Shaping a nanobody against HlyU

The surface our nanobody covers on the transcriptional activator HlyU, from Alphaproteobacteria, centers on one face of a helix, with a strand and loop running alongside. It mixes hydrophobic patches with charges of both signs. Every structure and binding effect we look at is a computational prediction, and none has been measured at the bench.

Here is the target: MSLFAKLFGGKSKPDATPKPESKPELYAADFRIFVEPIKEANGYRVAARIEKDIDGVTKTHMMIRADTMSSEDDARVASLHKAQVFIDQMGDGIFG

And here is the starting nanobody: EVQLVESGGGLVQPGGSLTLSCAASGFIFGFADMAWYRQAPGKKRELVAGISFLGSTDYMDSVKGRFTISRDNAKNSVYLQMNSLRAEDTAVYYCATRVEGPYGDPRDFSLLWGQGTLVTVSS

Co-folded model of the target and the binder:
Amino acid sequence: MSLFAKLFGGKSKPDATPKPESKPELYAADFRIFVEPIKEANGYRVAARIEKDIDGVTKTHMMIRADTMSSEDDARVASLHKAQVFIDQMGDGIFG
Amino acid sequence: EVQLVESGGGLVQPGGSLTLSCAASGFIFGFADMAWYRQAPGKKRELVAGISFLGSTDYMDSVKGRFTISRDNAKNSVYLQMNSLRAEDTAVYYCATRVEGPYGDPRDFSLLWGQGTLVTVSS
């Protein structure tokens, strides 16, 4: 398998089963992370919705990763921490 | 602030070994994808090895069997063990982390780079 394919895997959007909205996890500078892994045929896709209020407007970023995990619990942990990494890297830049 | 600091470069004889280290700070390292790139004089920067946050690895063909990427999440560090070094391995080696681009497209990413460490393999 080429390094490109391994690091940048398939990009098909997974079919998602709606899940009840969970309480957000608060993170650095008032980001709110809603951990929302996506159920697929072969596991759970790492995903989260990230929100922050900027100048009276709620900004939203839908983080969907190529990573999938067989366990929902593992996907939830990865989804939270991948969102935190992304916020650490980009700050408010994730919204624009 | 994200920082990536490489170390361990130097002068080595052909057939020798060298270990590069990259210390990371300013982000949650254990869930970041990390890579080593290199740039020889007059050449484009090229991907040498990558390691996902789950520990999966991949390598460019010319280094397979000679180089090993690894990570130590307790020390926020990624390493490149380089064995059986050749003159063509001479380059500045850069630690990098992948930054996901806008909304979900794995091909839409950028890289944050360290300052690089020089490896010279003398013939």

Residues are numbered sequentially along each chain, without an antibody numbering scheme. At the start, the nanobody's CDR1 loop lays F27, I28 and F31 along the target helix, while its D33 forms salt bridges with target R65 and K82. CDR2 reaches target D67, M69, A78 and K82. CDR3 covers target F86, Q89 and M90 on the helix, along with I64 and R65 beside it. Each design is made from the running best and compared with it.

1. We begin with the swap E100D in CDR3, where the glutamate rests against target R65 and forms a salt bridge with it. Computed binding stays about level, so we keep E100. The aspartate makes the same contacts, which suggests that either length of acidic side chain can reach this arginine.

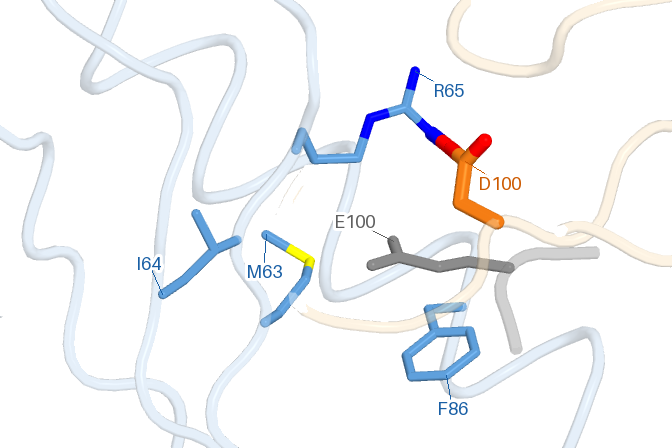
The E100D swap, with the old side chain in gray, the new one in orange, and target M63, I64, R65 and F86 in blue. Each close-up shows one of several predicted models, with close polar atoms joined by dashes; the description keeps to bonds found in a majority of the models.

2. F109W enlarges a CDR3 phenylalanine that has no lasting contact with the target. The calculation disfavors it, and F109 stays. The variant cannot be placed reliably on HlyU, so the contacts offer no explanation.

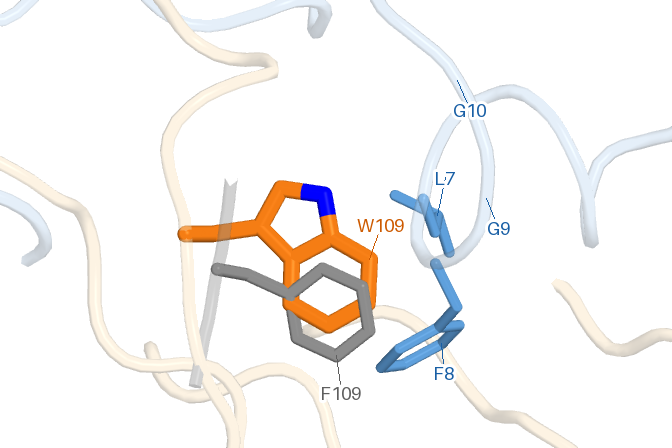
The F109W swap, with target L7, F8, G9 and G10.

3. Now to CDR2 and F53W, where the phenylalanine lies against target D67, A78 and K82. The modelled interaction gets stronger, and this becomes the running best. Tryptophan keeps that packing and adds a hydrogen bond to D67. Its ring carries an NH donor that phenylalanine lacks, which probably suits a site where an acidic residue borders nonpolar surface.

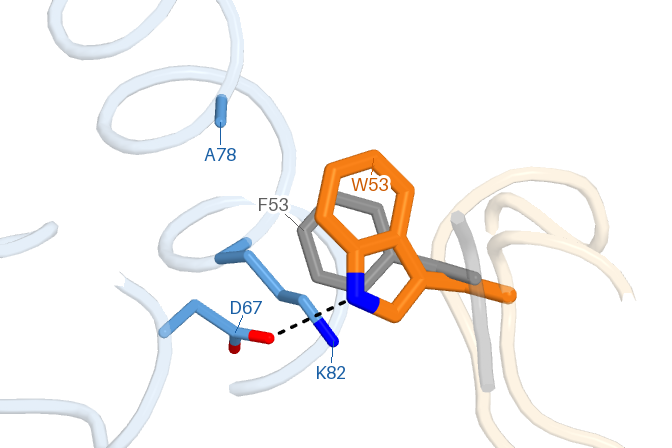
The F53W swap, with target D67, A78 and K82.

4. E100R reverses a charge in CDR3. The glutamate leans on target R65 and pairs with its charge, though it also sits near the acidic target D67. Computed binding drops sharply, and we keep E100. No dependable pose emerges. The likely trouble is that a bulky positive side chain now faces R65, turning attraction into repulsion.

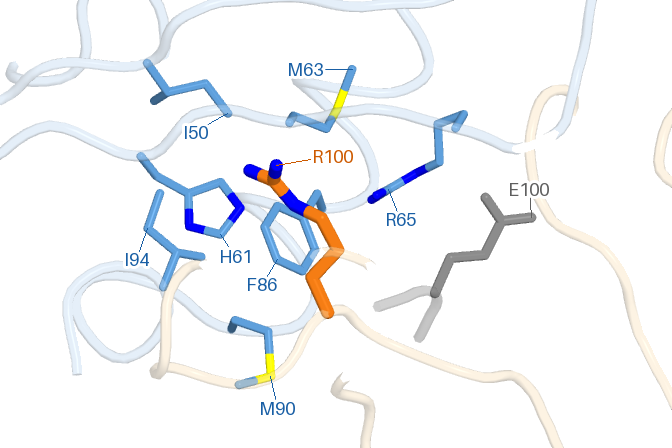
The E100R swap overlaid on the earlier pose, with target I50, H61, M63, R65, F86, M90 and I94.

5. This design combines D33V in CDR1 with P102I in CDR3. In the running best, D33 only grazes target K82, and the backbone of P102 hydrogen-bonds to that of target I64. The pair is predicted to diminish binding greatly and is set aside. The binder's placement becomes uncertain. Losing an acid near a lysine could matter, as could losing proline's hold on the loop's shape, but we cannot separate the two.

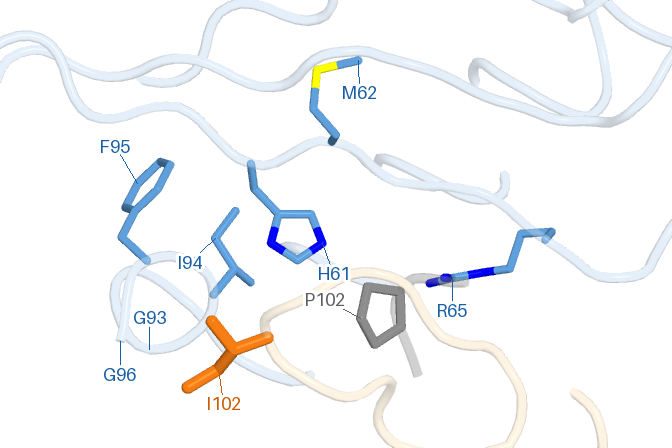
The P102I swap overlaid on the earlier pose, with target H61, M62, R65, G93, I94, F95 and G96.

6. Y103F removes the hydroxyl from a CDR3 tyrosine that just brushes target I64. Computed binding goes down, so the tyrosine stays. Phenylalanine brushes I64 in the same way, and the contacts leave the difference unexplained.

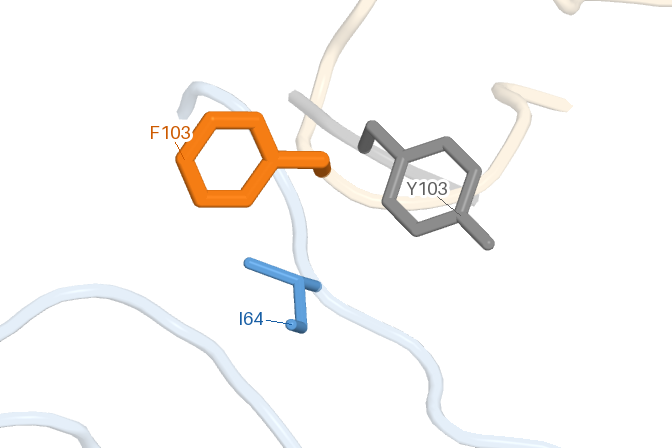
The Y103F swap, with target I64.

7. Next is P102D in CDR3, replacing the proline whose backbone bonds to target I64. The calculation favors it, and the running best now carries F53W and P102D. In place of that backbone bond, the aspartate makes a hydrogen bond to target H61 and a salt bridge with target R65. An acid plausibly complements these side chains, and removing proline may also let the loop settle differently.

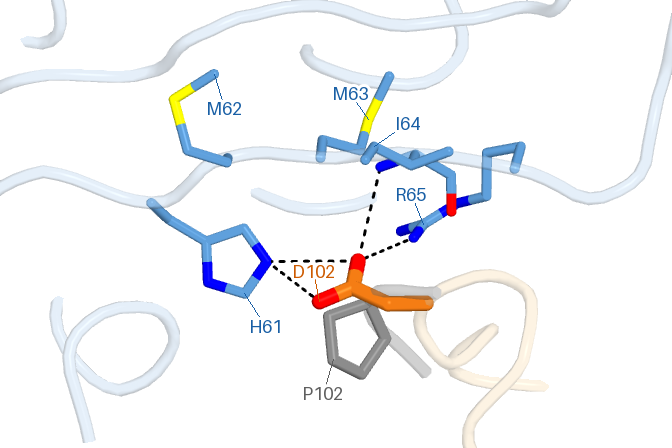
The P102D swap, with target H61, M62, M63, I64 and R65.

8. We try Y103F in this new setting. The tyrosine now nestles against target R45, I64, R65 and A66, and shares a backbone hydrogen bond with I64. The modelled interaction gets weaker, and Y103 is retained. Phenylalanine keeps the backbone bond and the packing with I64 and R65, but lets go of R45 and A66. The whole binder shifts, gaining some contacts and losing others, and its R98 comes near the similarly charged target R65. The hydroxyl may help seat the ring in these polar surroundings.

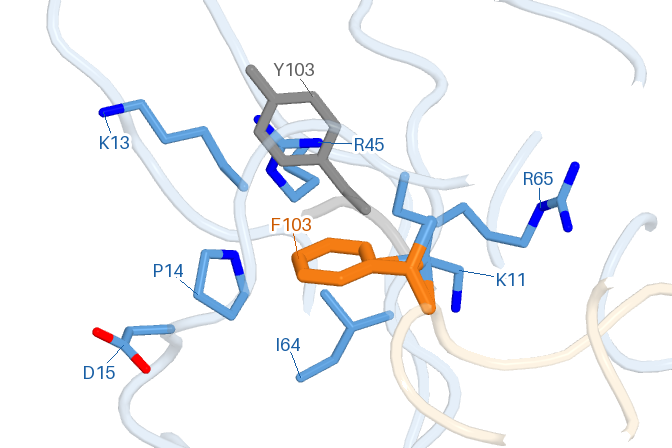
The Y103F swap, with the old binder overlaid on the new pose beside target K11, K13, P14, D15, R45, I64 and R65.

9. R98K exchanges one positive residue for another in CDR3, where the arginine holds target Q89 through a backbone hydrogen bond. Predicted binding hardly moves, and we stay with R98. Lysine keeps the bond, and binder V2 picks up contact with Q89. Presumably a bond made through the backbone cares little which of these side chains is attached.

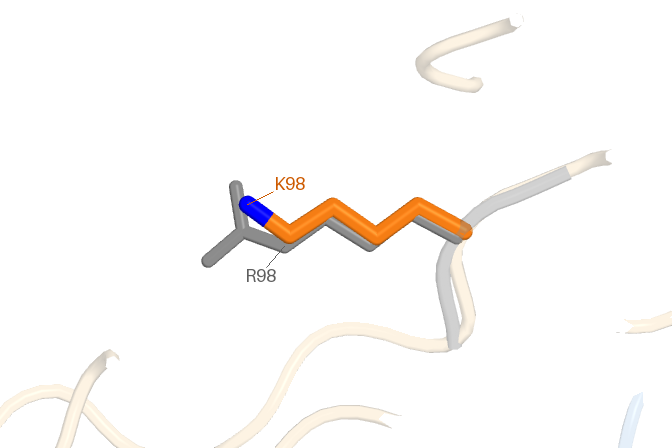
The R98K swap, with no target residue near enough to be drawn.

10. W53F puts phenylalanine back in CDR2. The tryptophan currently hydrogen-bonds to target D67 and covers D67, M69, A78 and K82. This swap is strongly disfavored by the calculation, so W53 stays. The smaller ring loses both the hydrogen bond and M69. The binder also moves: its D33 gains a salt bridge with target K82, but its I28 loses hold of target V85 and D88, among other changes. Tryptophan seems to help position the wider interface.

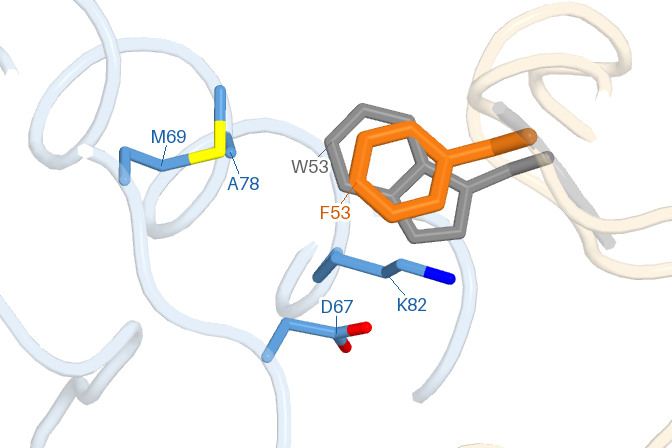
The W53F swap, with target D67, M69, A78 and K82.

11. W53V puts a small, branched side chain in place of that same tryptophan, against target D67, M69, A78 and K82. Computed binding falls steeply, and we keep W53. There is no trustworthy pose to inspect, but valine cannot offer the side-chain hydrogen bond and is probably too short to span the patch.

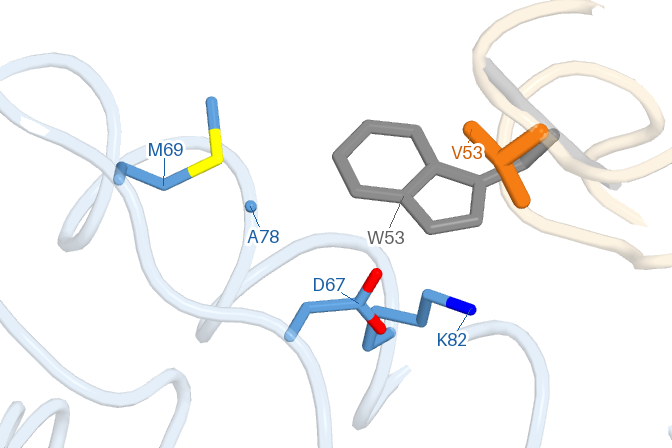
The W53V swap overlaid on the earlier pose, with target D67, M69, A78 and K82.

12. Here Y103F comes together with R107D, both in CDR3. The tyrosine contacts target R45, I64, R65 and A66, while the arginine has no regular partner on the target. The modelled interaction is essentially unchanged, and neither swap is adopted. F103 retains only its packing and backbone bond with I64, and D107 finds no steady partner. Since Y103F alone lowers computed binding on this same background, R107D may be compensating, though no direct contact shows how.

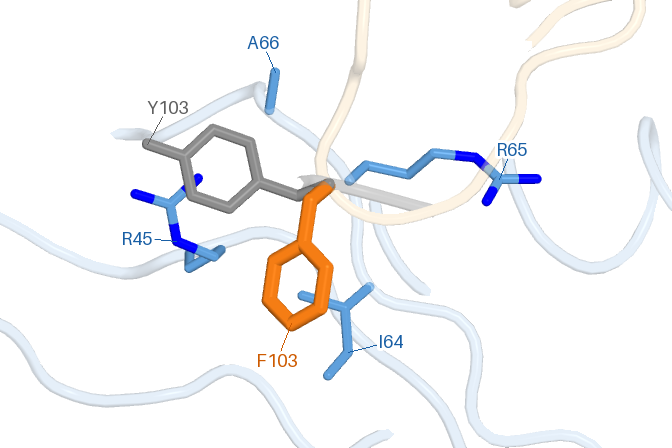
The Y103F swap, with target R45, I64, R65 and A66.

13. F27K and F31Q make two CDR1 aromatics polar. On the target helix, F27 lies against D88, and F31 against A78 and H81. Together they are predicted to diminish binding severely, and both phenylalanines stay. The variant has no well-defined placement. Lost ring packing along the helix is a reasonable guess, although either swap could be responsible.

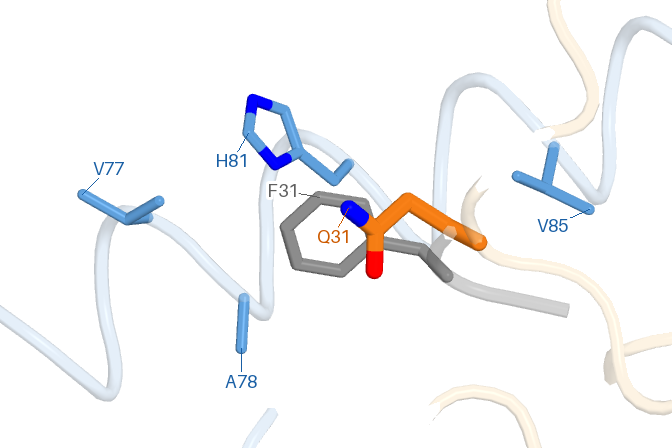
The F31Q swap, with target V77, A78, H81 and V85.

14. A32Q lengthens a CDR1 alanine that makes only glancing contact with target V85. The modelled interaction gets much weaker, so we keep A32. Glutamine lightly touches target V85 and Q89, but the binder shifts and its I28 loses the backbone hydrogen bond to target D88. There may be too little room here for a longer side chain.

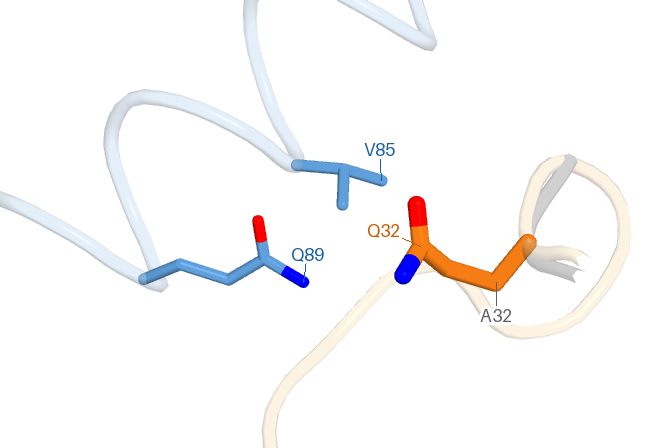
The A32Q swap, with the old binder overlaid on the new pose beside target V85 and Q89.

15. This design pairs F31I in CDR1 with V99Y in CDR3. F31 rests on target A78 and H81, and V99 sits among target F86, Q89 and M90. The calculation heavily disfavors the pair, and the running best stands. Without a reliable pose we can only infer why: isoleucine may cover the helix less well than a flat ring, tyrosine may crowd the valine's site, or both.

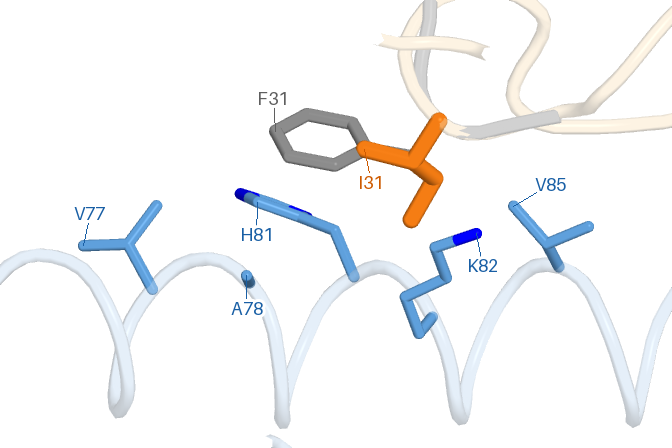
The F31I swap overlaid on the earlier pose, with target V77, A78, H81, K82 and V85.

16. Within CDR1, F31G removes the ring that meets target A78 and H81, and D33N neutralizes the acid that grazes target K82. Computed binding goes far down, and neither swap is carried forward. The binder finds no convincing position. Glycine gives up packing and loosens the backbone, while asparagine gives up charge, and either might account for the loss.

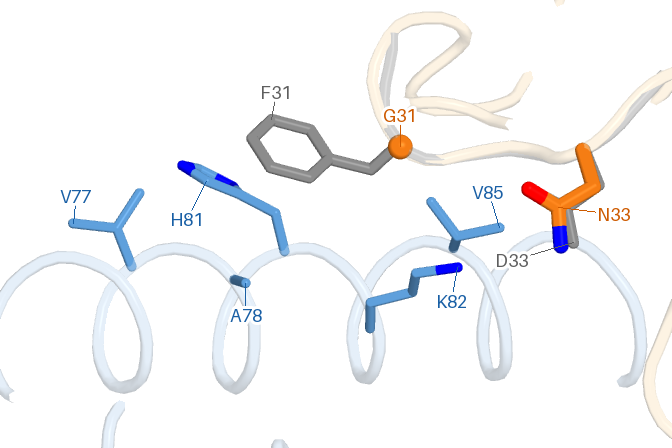
The F31G and D33N swaps overlaid on the earlier pose, with target V77, A78, H81, K82 and V85.

17. Now take D33E in CDR1 with R107D in CDR3. The aspartate scarcely reaches target K82, and the arginine has no lasting target contact. The pair is predicted to boost binding, and both swaps join the running best. E33 forms a salt bridge with K82 and rests against target F8, while D107 has no steady partner. The pose shifts, and binder E100 loses its salt bridge with target R65. Glutamate's extra reach is an appealing explanation, but design 12 suggests that R107D can contribute too, so the credit belongs to the pair.

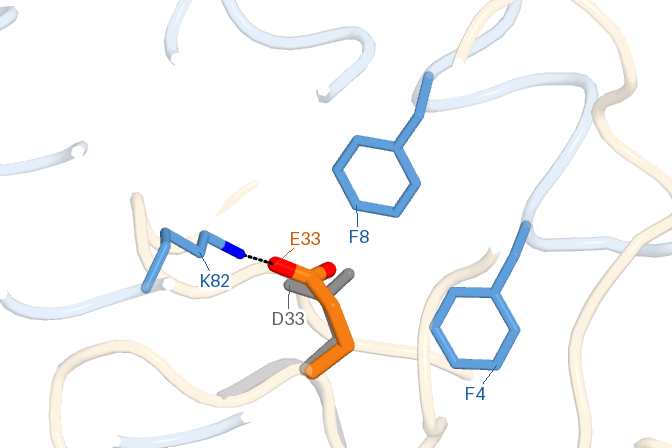
The D33E swap, with the old binder overlaid on the new pose beside target F4, F8 and K82.

Design 17 is the best overall, carrying D33E, F53W, P102D and R107D. Its computed binding is far stronger than that of the starting nanobody, and its interface is predicted with confidence.

Here is its sequence: EVQLVESGGGLVQPGGSLTLSCAASGFIFGFAEMAWYRQAPGKKRELVAGISWLGSTDYMDSVKGRFTISRDNAKNSVYLQMNSLRAEDTAVYYCATRVEGDYGDPDDFSLLWGQGTLVTVSS

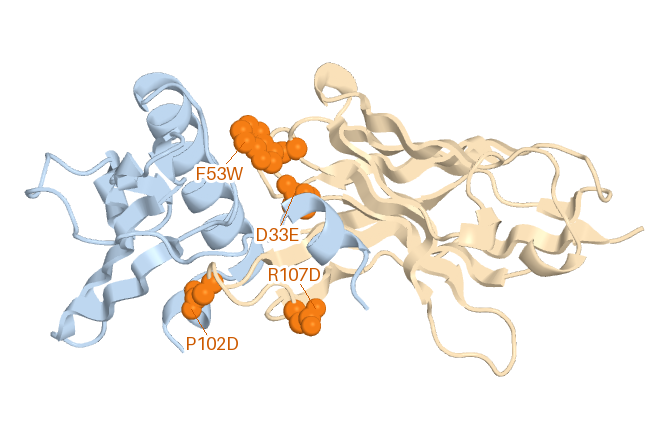
The whole final complex, with the target in pale blue, the binder in pale orange, and the side chains that differ from the start as orange spheres.

So what does this target want from a binder? Along the helix, the predictions favor keeping the hydrophobic contacts of binder F27, I28, F31 and V99, with a small residue at position 32. The evidence for F27, F31 and V99 comes from paired swaps, and for I28 from its contacts alone. At binder position 53 they favor tryptophan, which spans target M69, A78 and K82 while hydrogen-bonding to D67. At 103 they favor tyrosine, which in the final model packs from target I64 to A66 and hydrogen-bonds to target R45 and the backbone of S12 and K13.

Around target R65 and K82, the predictions favor acids. Binder E33 and E100 both end up paired with K82. Aspartate is favored over proline at binder position 102, although its contacts with target H61 and R65 are not among those in the final model, and an acid at 107 may help without touching the target. The calculations steer us away from arginine at binder position 100, smaller residues at 53, phenylalanine at 103, extra bulk at 32 or 109, and combinations that remove the CDR1 rings or the charge at 33.